An arginine sits on a strand in the middle of this binding site, with a second arginine on a nearby loop and a helix alongside. The target is a bacterial thioredoxin-like fold domain-containing protein, and the binder is a 121-residue nanobody.

Target sequence: MKQVRFYHSAICPRCRLSGLWLARMLPDFPDVEIEKTEFLTHRLQAKADGVRGIPTLVADDQRLSGILLTRKRLRGFLESL

Starting nanobody: QVQLVESGGGLVQPGGSLRLSCAASGRGFEFYDMNWVRQPPGKGLEWVSGIDAVDGRTTYADSVEGRFTIIRDNDKKMVYLQMTSLKTEDTAVYYCAKGRRRDLERLRGYEGQGTQVTVSS

This is the structural model for those sequences.
């Protein structure tokens, strides 16, 4: 199982959209497990992962972040794992 | 997964310039922080410079700041180290490595054989 942390917040509309896209593509990646982590209440964990903004995906030493995490970017990240 | 091959080293005089190249292969290059590290003769590895995967922010060891520039090109899967004002202290084997700086001890970057830089009169 490959562990992916998805940093998000309830007050982040683009995080919600990215999260929905991520959830819909996850069946294509049966060896990937997503842990949703609320950024504002887990700031120490986020700092340890090198996360400075949301939405952000983290897996081992890989990070994907940006204002808009499109389906193409999300899929490319999951395929790289 | 990502394989790294360094090149561009050579012999230069103090005050000279060199550009090192790191060619990456494999998937996911754009998602890793990339770094240059070096090993001076008879010494351990020393971190030189890094470039952030997310925002492209660059960082440098104090000993090279102002003289070296790290550059990445995700389309070509390349990392470069532009070195200027070289000093004899910069003599080392240079490696590129993936990962966050604080994790370099835990991670073996996929550096190849490295590239030798010799700064000598």
């Amino acid at each position: 199982m490959k562990q992916v942390r998805f940093y998000h917040s309830a007050i982040c509309p683009r995080c919600r959209l990215s999260g929905l896209w991520l959830a819909r593509m996850l069946p294509d990646f049966p060896d990937v497990e997503i842990e949703k982590t609320e950024f504002l209440t887990h700031r120490l964990q986020a700092k340890a992962d090198g996360v400075r903004g949301i939405p952000t995906l983290v897996a081992d030493d890989q990070r994907l972040s940006g204002i808009l995490l499109t389906r193409k970017r999300l899929r490319g990240f999951l395929e790289s794992l | 997964q990502v394989q790294l091959v360094e090149s561009g080293g050579g012999l230069v005089q103090p005050g000279g310039s060199l550009r090192l190249s790191c060619a990456a292969s494999g998937r996911g290059f754009e998602f890793y922080d990339m770094n240059w590290v070096r090993q001076p003769p008879g010494k351990g590895l020393e971190w030189v410079s890094g470039i952030d995967a997310v925002d492209g922010r660059t960082t440098y060891a104090d000993s090279v700041e102002g003289r070296f520039t790290i550059i990445r090109d995700n389309d070509k899967k390349m990392v470069y180290l532009q070195m200027t004002s070289l000093k004899t202290e910069d003599t080392a084997v240079y490696y590129c490595a993936k990962g966050r700086r604080r994790d370099l001890e835990r991670l073996r970057g996929y550096e190849g054989q490295g590239t030798q830089v010799t700064v000598s009169s």

That central arginine is the target's R63, and its neighbour is R52. Numbering runs sequentially along each chain, without an antibody scheme. Nothing here is measured experimentally: the structures and binding effects are all computational predictions. Each candidate makes its swaps in the parent sequence, meaning the best nanobody so far.

The binder's F31 rests against target Q62, L64, G76, F77 and S80 and shares a backbone hydrogen bond with R63, while binder Y32 touches target D61 and Q62. Do F31W and Y32F together help or harm binding?

Prediction: They harm it. No reliable bound arrangement emerges. Tryptophan may be too bulky for this spot, but the two swaps cannot be judged separately.

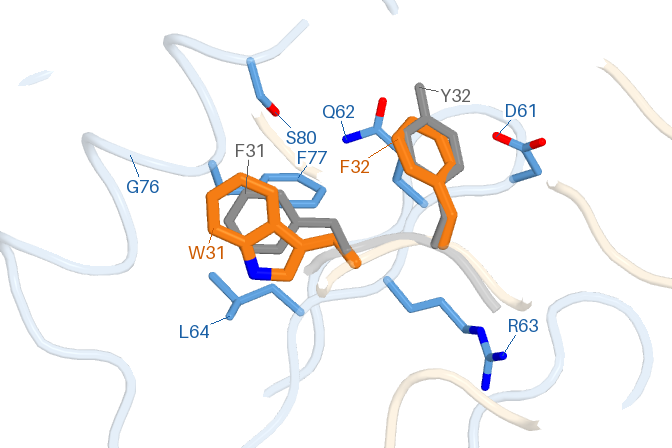
F31W and Y32F near target D61, Q62, L64 and F77, with old side chains gray, new ones orange and target residues blue. Here and below, any dashes link polar atoms that lie close in one sampled model; some don't hold up in repeat predictions, and the text doesn't count them.

Is F31Y alone, which adds a hydroxyl to that same ring beside target L64 and F77, a gain-of-affinity swap?

Prediction: Yes, modelled affinity improves. The tyrosine keeps the backbone bond and all the packing except that with G76, and it adds a hydrogen bond to the backbone of target F77. This probably outweighs the bond that binder R100 loses to the backbone of target D49. F31Y joins the parent sequence.

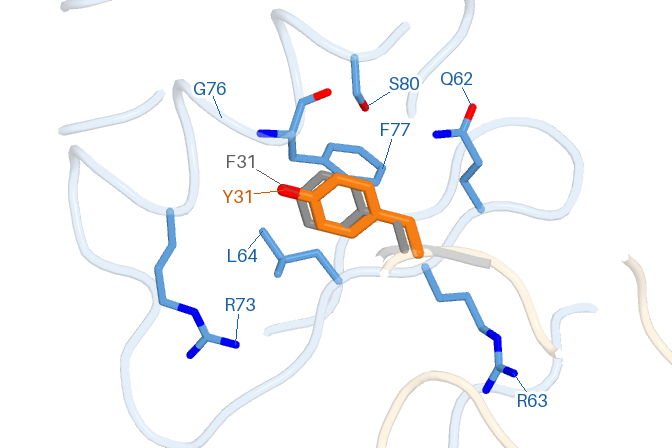
F31Y among target Q62, L64, G76, F77 and S80.

Binder R27 hydrogen-bonds to the backbone of target E79, and binder D33 forms a salt bridge with target R63. Is a candidate with R27N and D33R an improvement or a regression?

Prediction: A large regression. The nanobody finds no convincing placement. A likely cause is the positive charge now facing R63, though losing the arginine at 27 may also count.

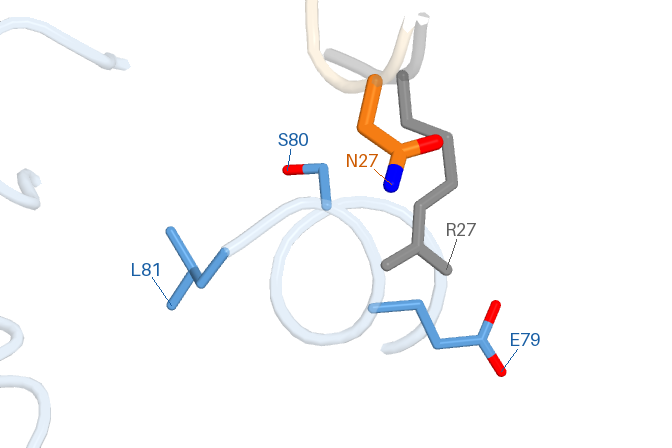
R27N near target E79, S80 and L81, with the candidate laid onto the parent's pose.

Binder D103 has no lasting contact with the target. What happens to binding with D103N?

Prediction: Binding increases. The asparagine lies against target D61 and hydrogen-bonds to it, plausibly because a neutral amide can approach an acid that would repel aspartate. The swap is kept.

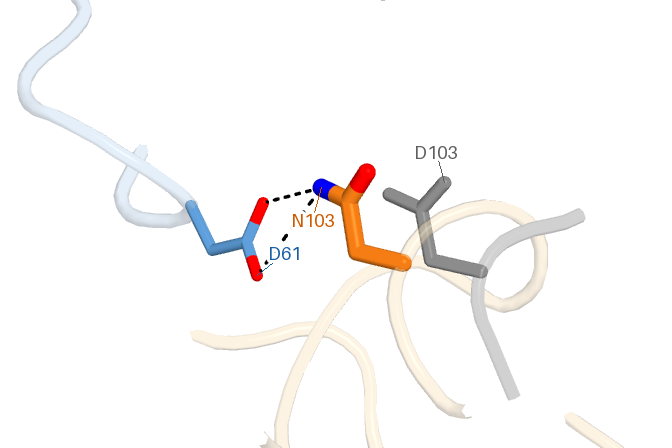
D103N beside target D61.

In this parent, binder R27 touches target S80 as well as bonding to the E79 backbone. Is R27Y affinity-enhancing, affinity-reducing or neutral?

Prediction: Strongly affinity-reducing. The tyrosine holds no stable contact with the target. Arginine's reach and charge may suit the exposed carbonyls at the end of the helix in a way that a rigid ring cannot.

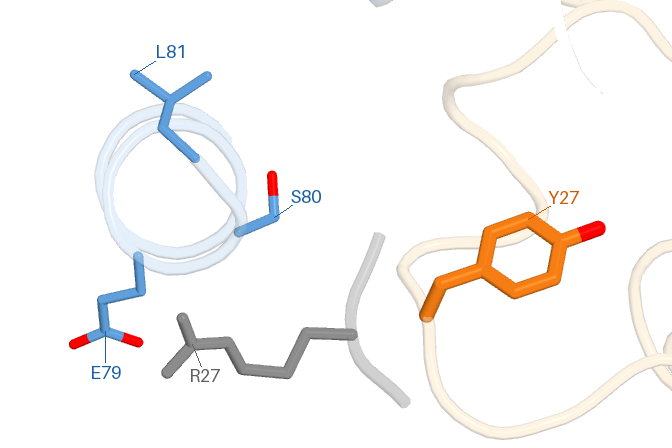
R27Y near target E79, S80 and L81.

Binder Y32 leans on target D61 and Q62, hydrogen-bonding to the latter, and binder V54 sits against target R63 and S65. Do Y32V and V54S help or harm binding?

Prediction: They help. V32 still touches both partners, and S54 hydrogen-bonds to R63. Binder Y31 regains target G76, while binder N103 lets go of D61. A small polar residue may be a better neighbour for R63 than valine, but either swap could be responsible. Both carry forward.

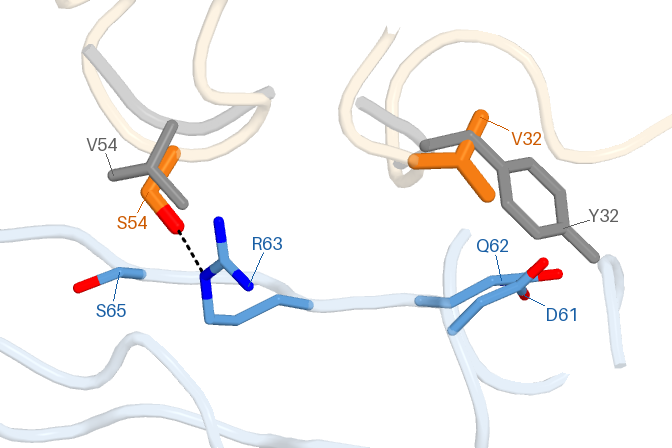
Y32V and V54S along target D61, Q62, R63 and S65.

Binder V32 contacts target D61 and Q62, and binder D52 forms salt bridges with both target arginines, R52 and R63. Do V32F and D52G bring a gain in affinity?

Prediction: No, expected affinity falls sharply. F32 keeps the same partners, but glycine offers the arginines nothing. Binder S54 loses its bond to R63, and binder D55 its bridge to R52. A new salt bridge from binder R108 to target D61 apparently cannot make up for the broken network.

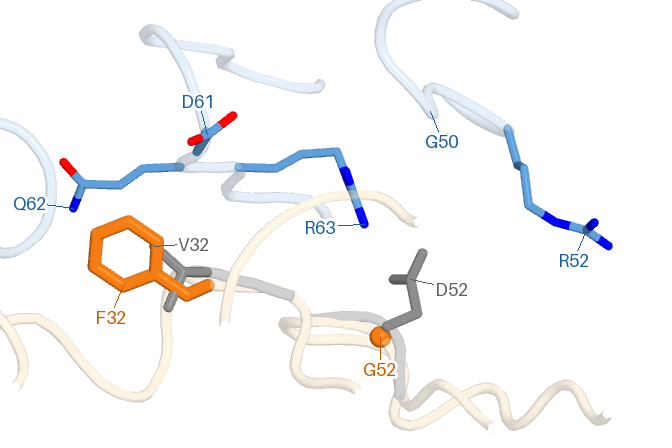
V32F and D52G with target R52, D61, Q62 and R63.

Binder S54 hydrogen-bonds to target R63. Is S54R an improvement or a regression over the parent sequence?

Prediction: A severe regression. The new arginine settles on no target residue, probably because it is too long and too positive to sit beside R63. Elsewhere, binder R108 pairs with target D60, and binder R102 comes close to the like-charged target K47.

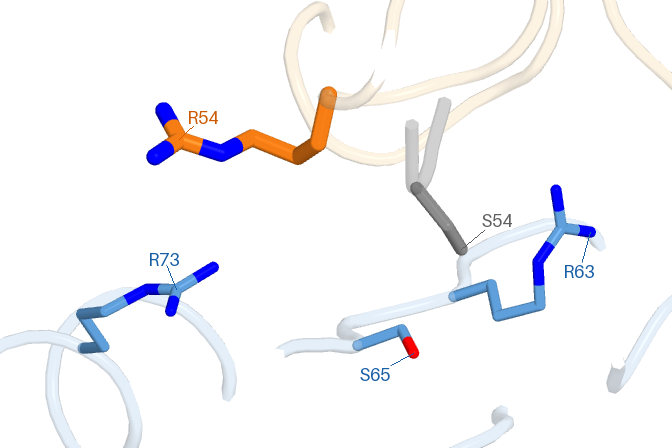
S54R near target R63, S65 and R73.

Binder D33 pairs with target R63. Binder R100 lies near that same positive charge, but it also touches target D49 and bonds to the backbones of K47 and A48. What happens to binding with D33K and R100S?

Prediction: Binding drops steeply. The nanobody shifts, and both new residues only graze target D61. The hydrogen bonds from binder Y31 to target F77 and from binder S54 to R63 disappear. Any relief from removing R100's charge seems swamped by the lost contacts and the reversed charge at 33.

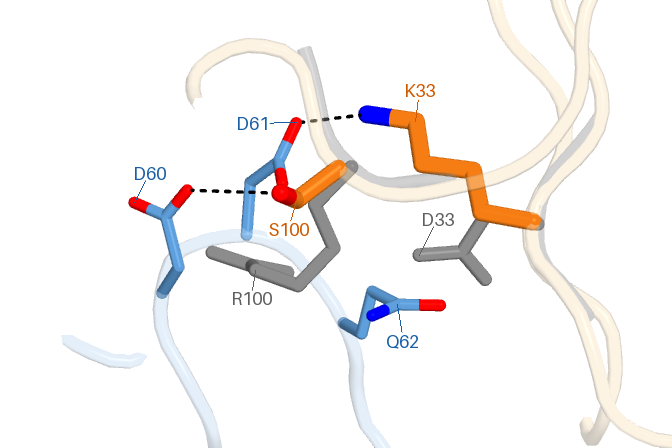
R100S and D33K near target D60, D61 and Q62, with the parent laid onto the new pose.

D52I puts a branched hydrocarbon in place of the binder aspartate that bridges target R52 and R63. Is it affinity-enhancing, affinity-reducing or neutral?

Prediction: Affinity-reducing, by a wide margin. Isoleucine merely brushes R63, and binder S54 loses its hydrogen bond. This single swap shows that position 52 matters in its own right, most likely through its charge.

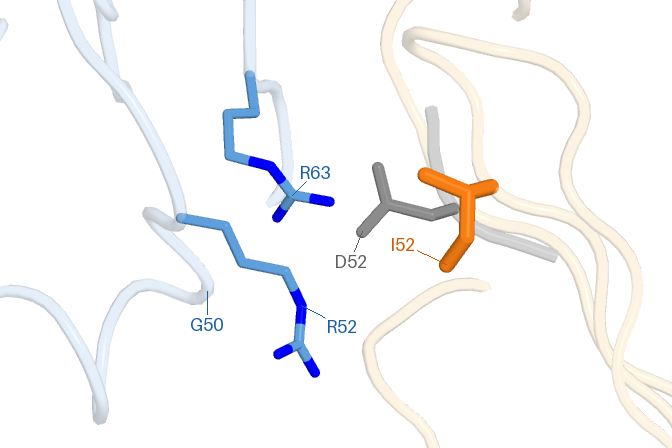
D52I near target G50, R52 and R63.

Does D52Y, which offers those same two target arginines an aromatic ring instead of an acid, help or harm binding?

Prediction: It harms binding badly. Tyrosine hardly meets R63, and the binder's S54 bond goes again. Aromatic rings can stack against arginine, but here that seems no substitute for the salt bridges.

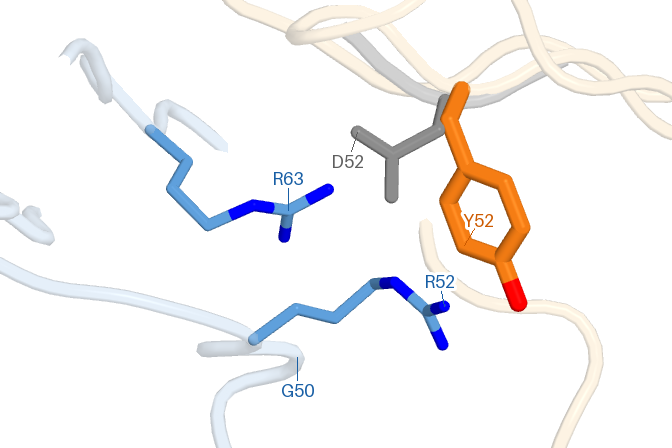
D52Y near target G50, R52 and R63.

Binder A53 makes only glancing contact with target R63, while binder K98 forms a salt bridge with target D61. Do A53W and K98E raise affinity?

Prediction: No, computed affinity is much lower. There is no dependable model of the complex. Glutamate would be expected to repel D61, and tryptophan may crowd the strand, so either could be at fault.

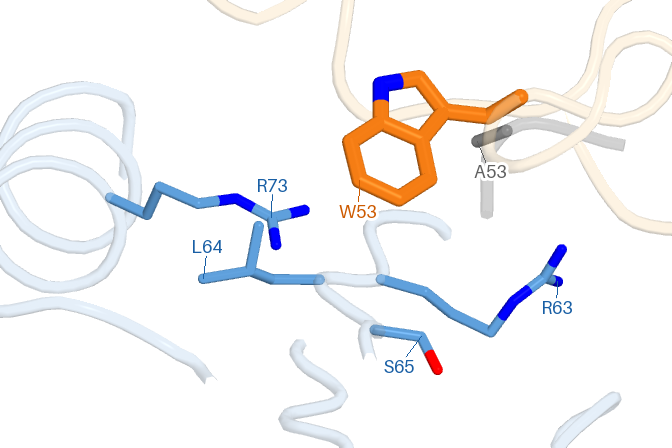
A53W near target R63, L64, S65 and R73.

Neither G109 nor Y110 of the binder keeps in contact with the target. Is the candidate with G109R and Y110M an improvement or a regression?

Prediction: An improvement. The new residues do not engage the target either, and binder R57 stops resting against target R52. The contacts do not clearly explain the gain. Both swaps enter the parent sequence.

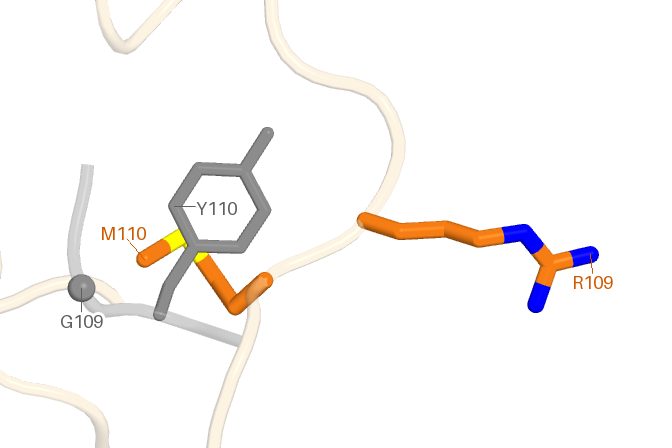
G109R and Y110M, with the parent laid onto the new pose and no target residue close enough to draw.

Binder D33 still holds its salt bridge with target R63. What happens to binding with D33S alone?

Prediction: Binding decreases greatly. Serine scarcely reaches R63, although binder S54 picks up a contact with target S65. Simply removing the negative charge appears costly, even without reversing it.

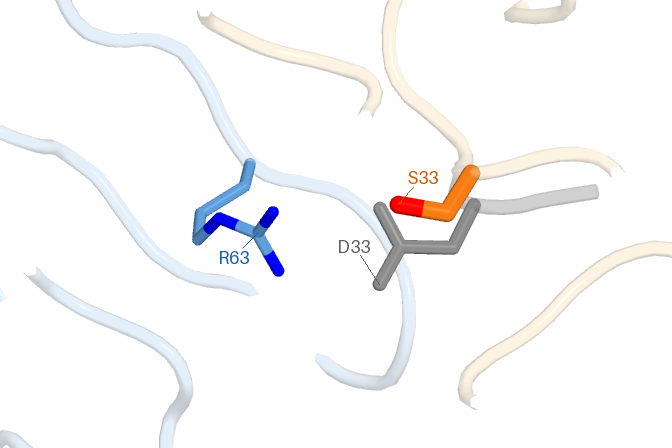
D33S beside target R63.

With binder V32 against target D61 and Q62, and binder D52 bridging the two target arginines, should V32A plus D52Q count as affinity-enhancing, affinity-reducing or neutral?

Prediction: Heavily affinity-reducing. The candidate has no well-defined position on the target. Glutamine can form hydrogen bonds but lacks the charge, which fits the other results at 52. Alanine may also give up useful packing.

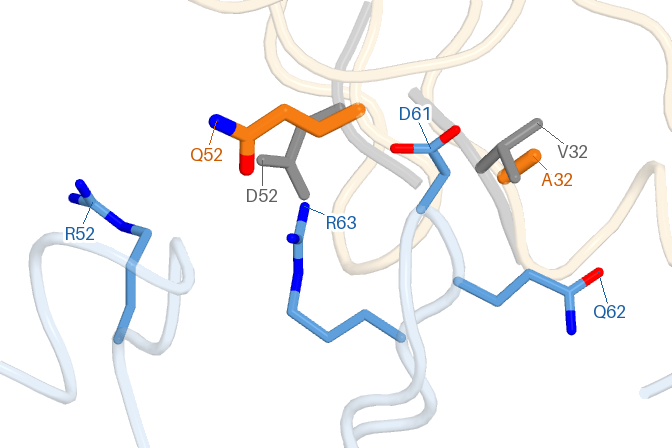
D52Q and V32A with target R52, D61, Q62 and R63.

Binder Y31 nestles against target Q62, L64, F77 and S80 and bonds to the backbones of R63 and F77. Does Y31H help or harm binding when combined with D52Y at the arginine-bridging aspartate?

Prediction: The pair does serious harm. No trustworthy bound structure results. D52Y was already damaging alone, so this says little about histidine itself.

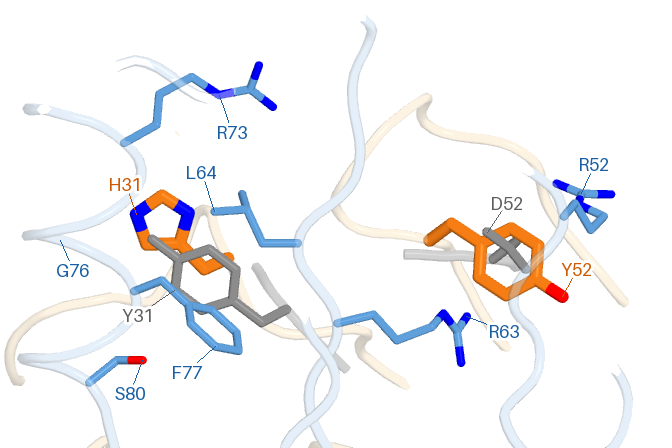
Y31H and D52Y with target R52, R63, L64, F77 and S80.

Y31F removes the binder hydroxyl near the target F77 backbone, and D52S replaces the acid between target R52 and R63. Is this a gain-of-affinity pair?

Prediction: No, modelled affinity falls, though less drastically than with the other swaps at 52. F31 keeps the packing and adds target G76 but loses the F77 hydrogen bond, while S52 only skims R63. Binder R27 regains its bond to the target E79 backbone. The lost polar contacts probably explain the decline, but why it is milder is unclear.

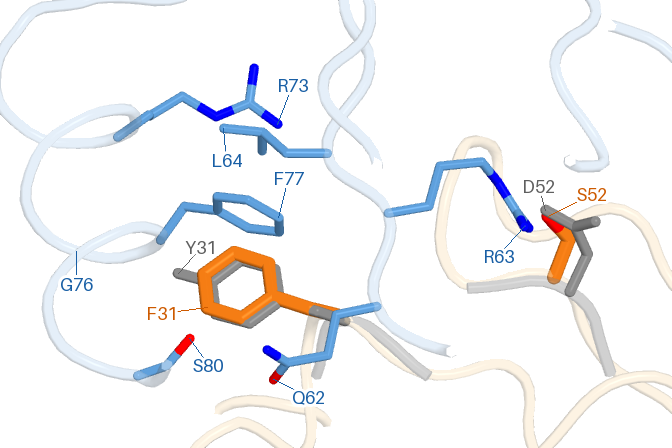
Y31F and D52S with target Q62, R63, L64, G76 and F77.

Binder Y31 lies across the target's strand and helix, and binder D55 forms a salt bridge with target R52. Is the candidate with Y31E and D55G an improvement or a regression?

Prediction: A major regression. The nanobody cannot be placed with any certainty. Putting a charge against hydrophobic target L64 and F77 is likely unfavorable, as is removing a salt bridge, and their shares cannot be separated.

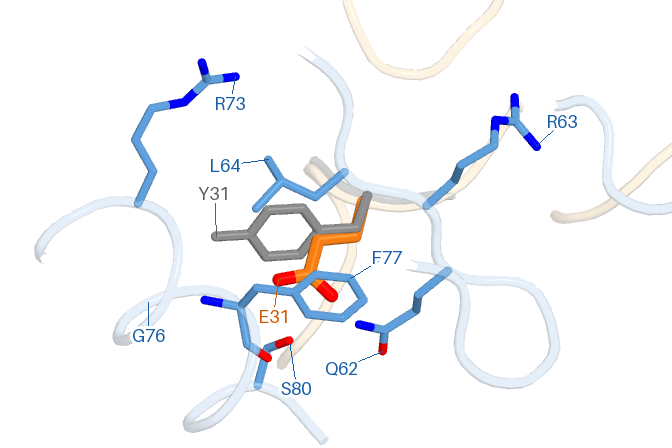
Y31E near target Q62, L64, F77 and S80, with the candidate laid onto the parent's pose.

The best design overall carries F31Y, Y32V, V54S, D103N, G109R and Y110M. It is predicted to bind far better than the starting nanobody, with moderate confidence in the modelled interface.

Final sequence: QVQLVESGGGLVQPGGSLRLSCAASGRGFEYVDMNWVRQPPGKGLEWVSGIDASDGRTTYADSVEGRFTIIRDNDKKMVYLQMTSLKTEDTAVYYCAKGRRRNLERLRRMEGQGTQVTVSS

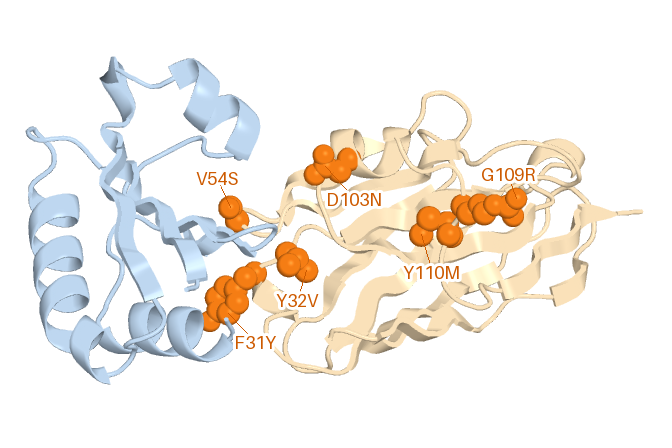
The final complex, with the target pale blue, the binder pale orange and side chains that differ from the start as orange spheres.

So what does this target want? Above all, the predictions favor acids around its two arginines: binder D33 for target R63, binder D55 for target R52, and binder D52 for both. The evidence is firmest at 33 and 52, where single swaps are costly. Next to them, the favored design has a small, hydrogen-bonding serine at 54.

At binder position 31, the predictions favor tyrosine, which covers target L64 and F77 while bonding to the backbone. They also favor keeping arginine at 27, by the end of the target's helix. Valine at 32 and lysine at 98 meet target D61, though neither is tested alone. The binder's N103 and its R109 and M110 pair bring predicted gains too, yet make no stable target contact in the final model.

The things to avoid, as modelled, are neutral replacements for the binder's acids at 33 and 52, positive charges at 33 or 54, and tyrosine at 27. Tryptophan, histidine and glutamate at 31 are also suspect, although each appears only alongside another swap.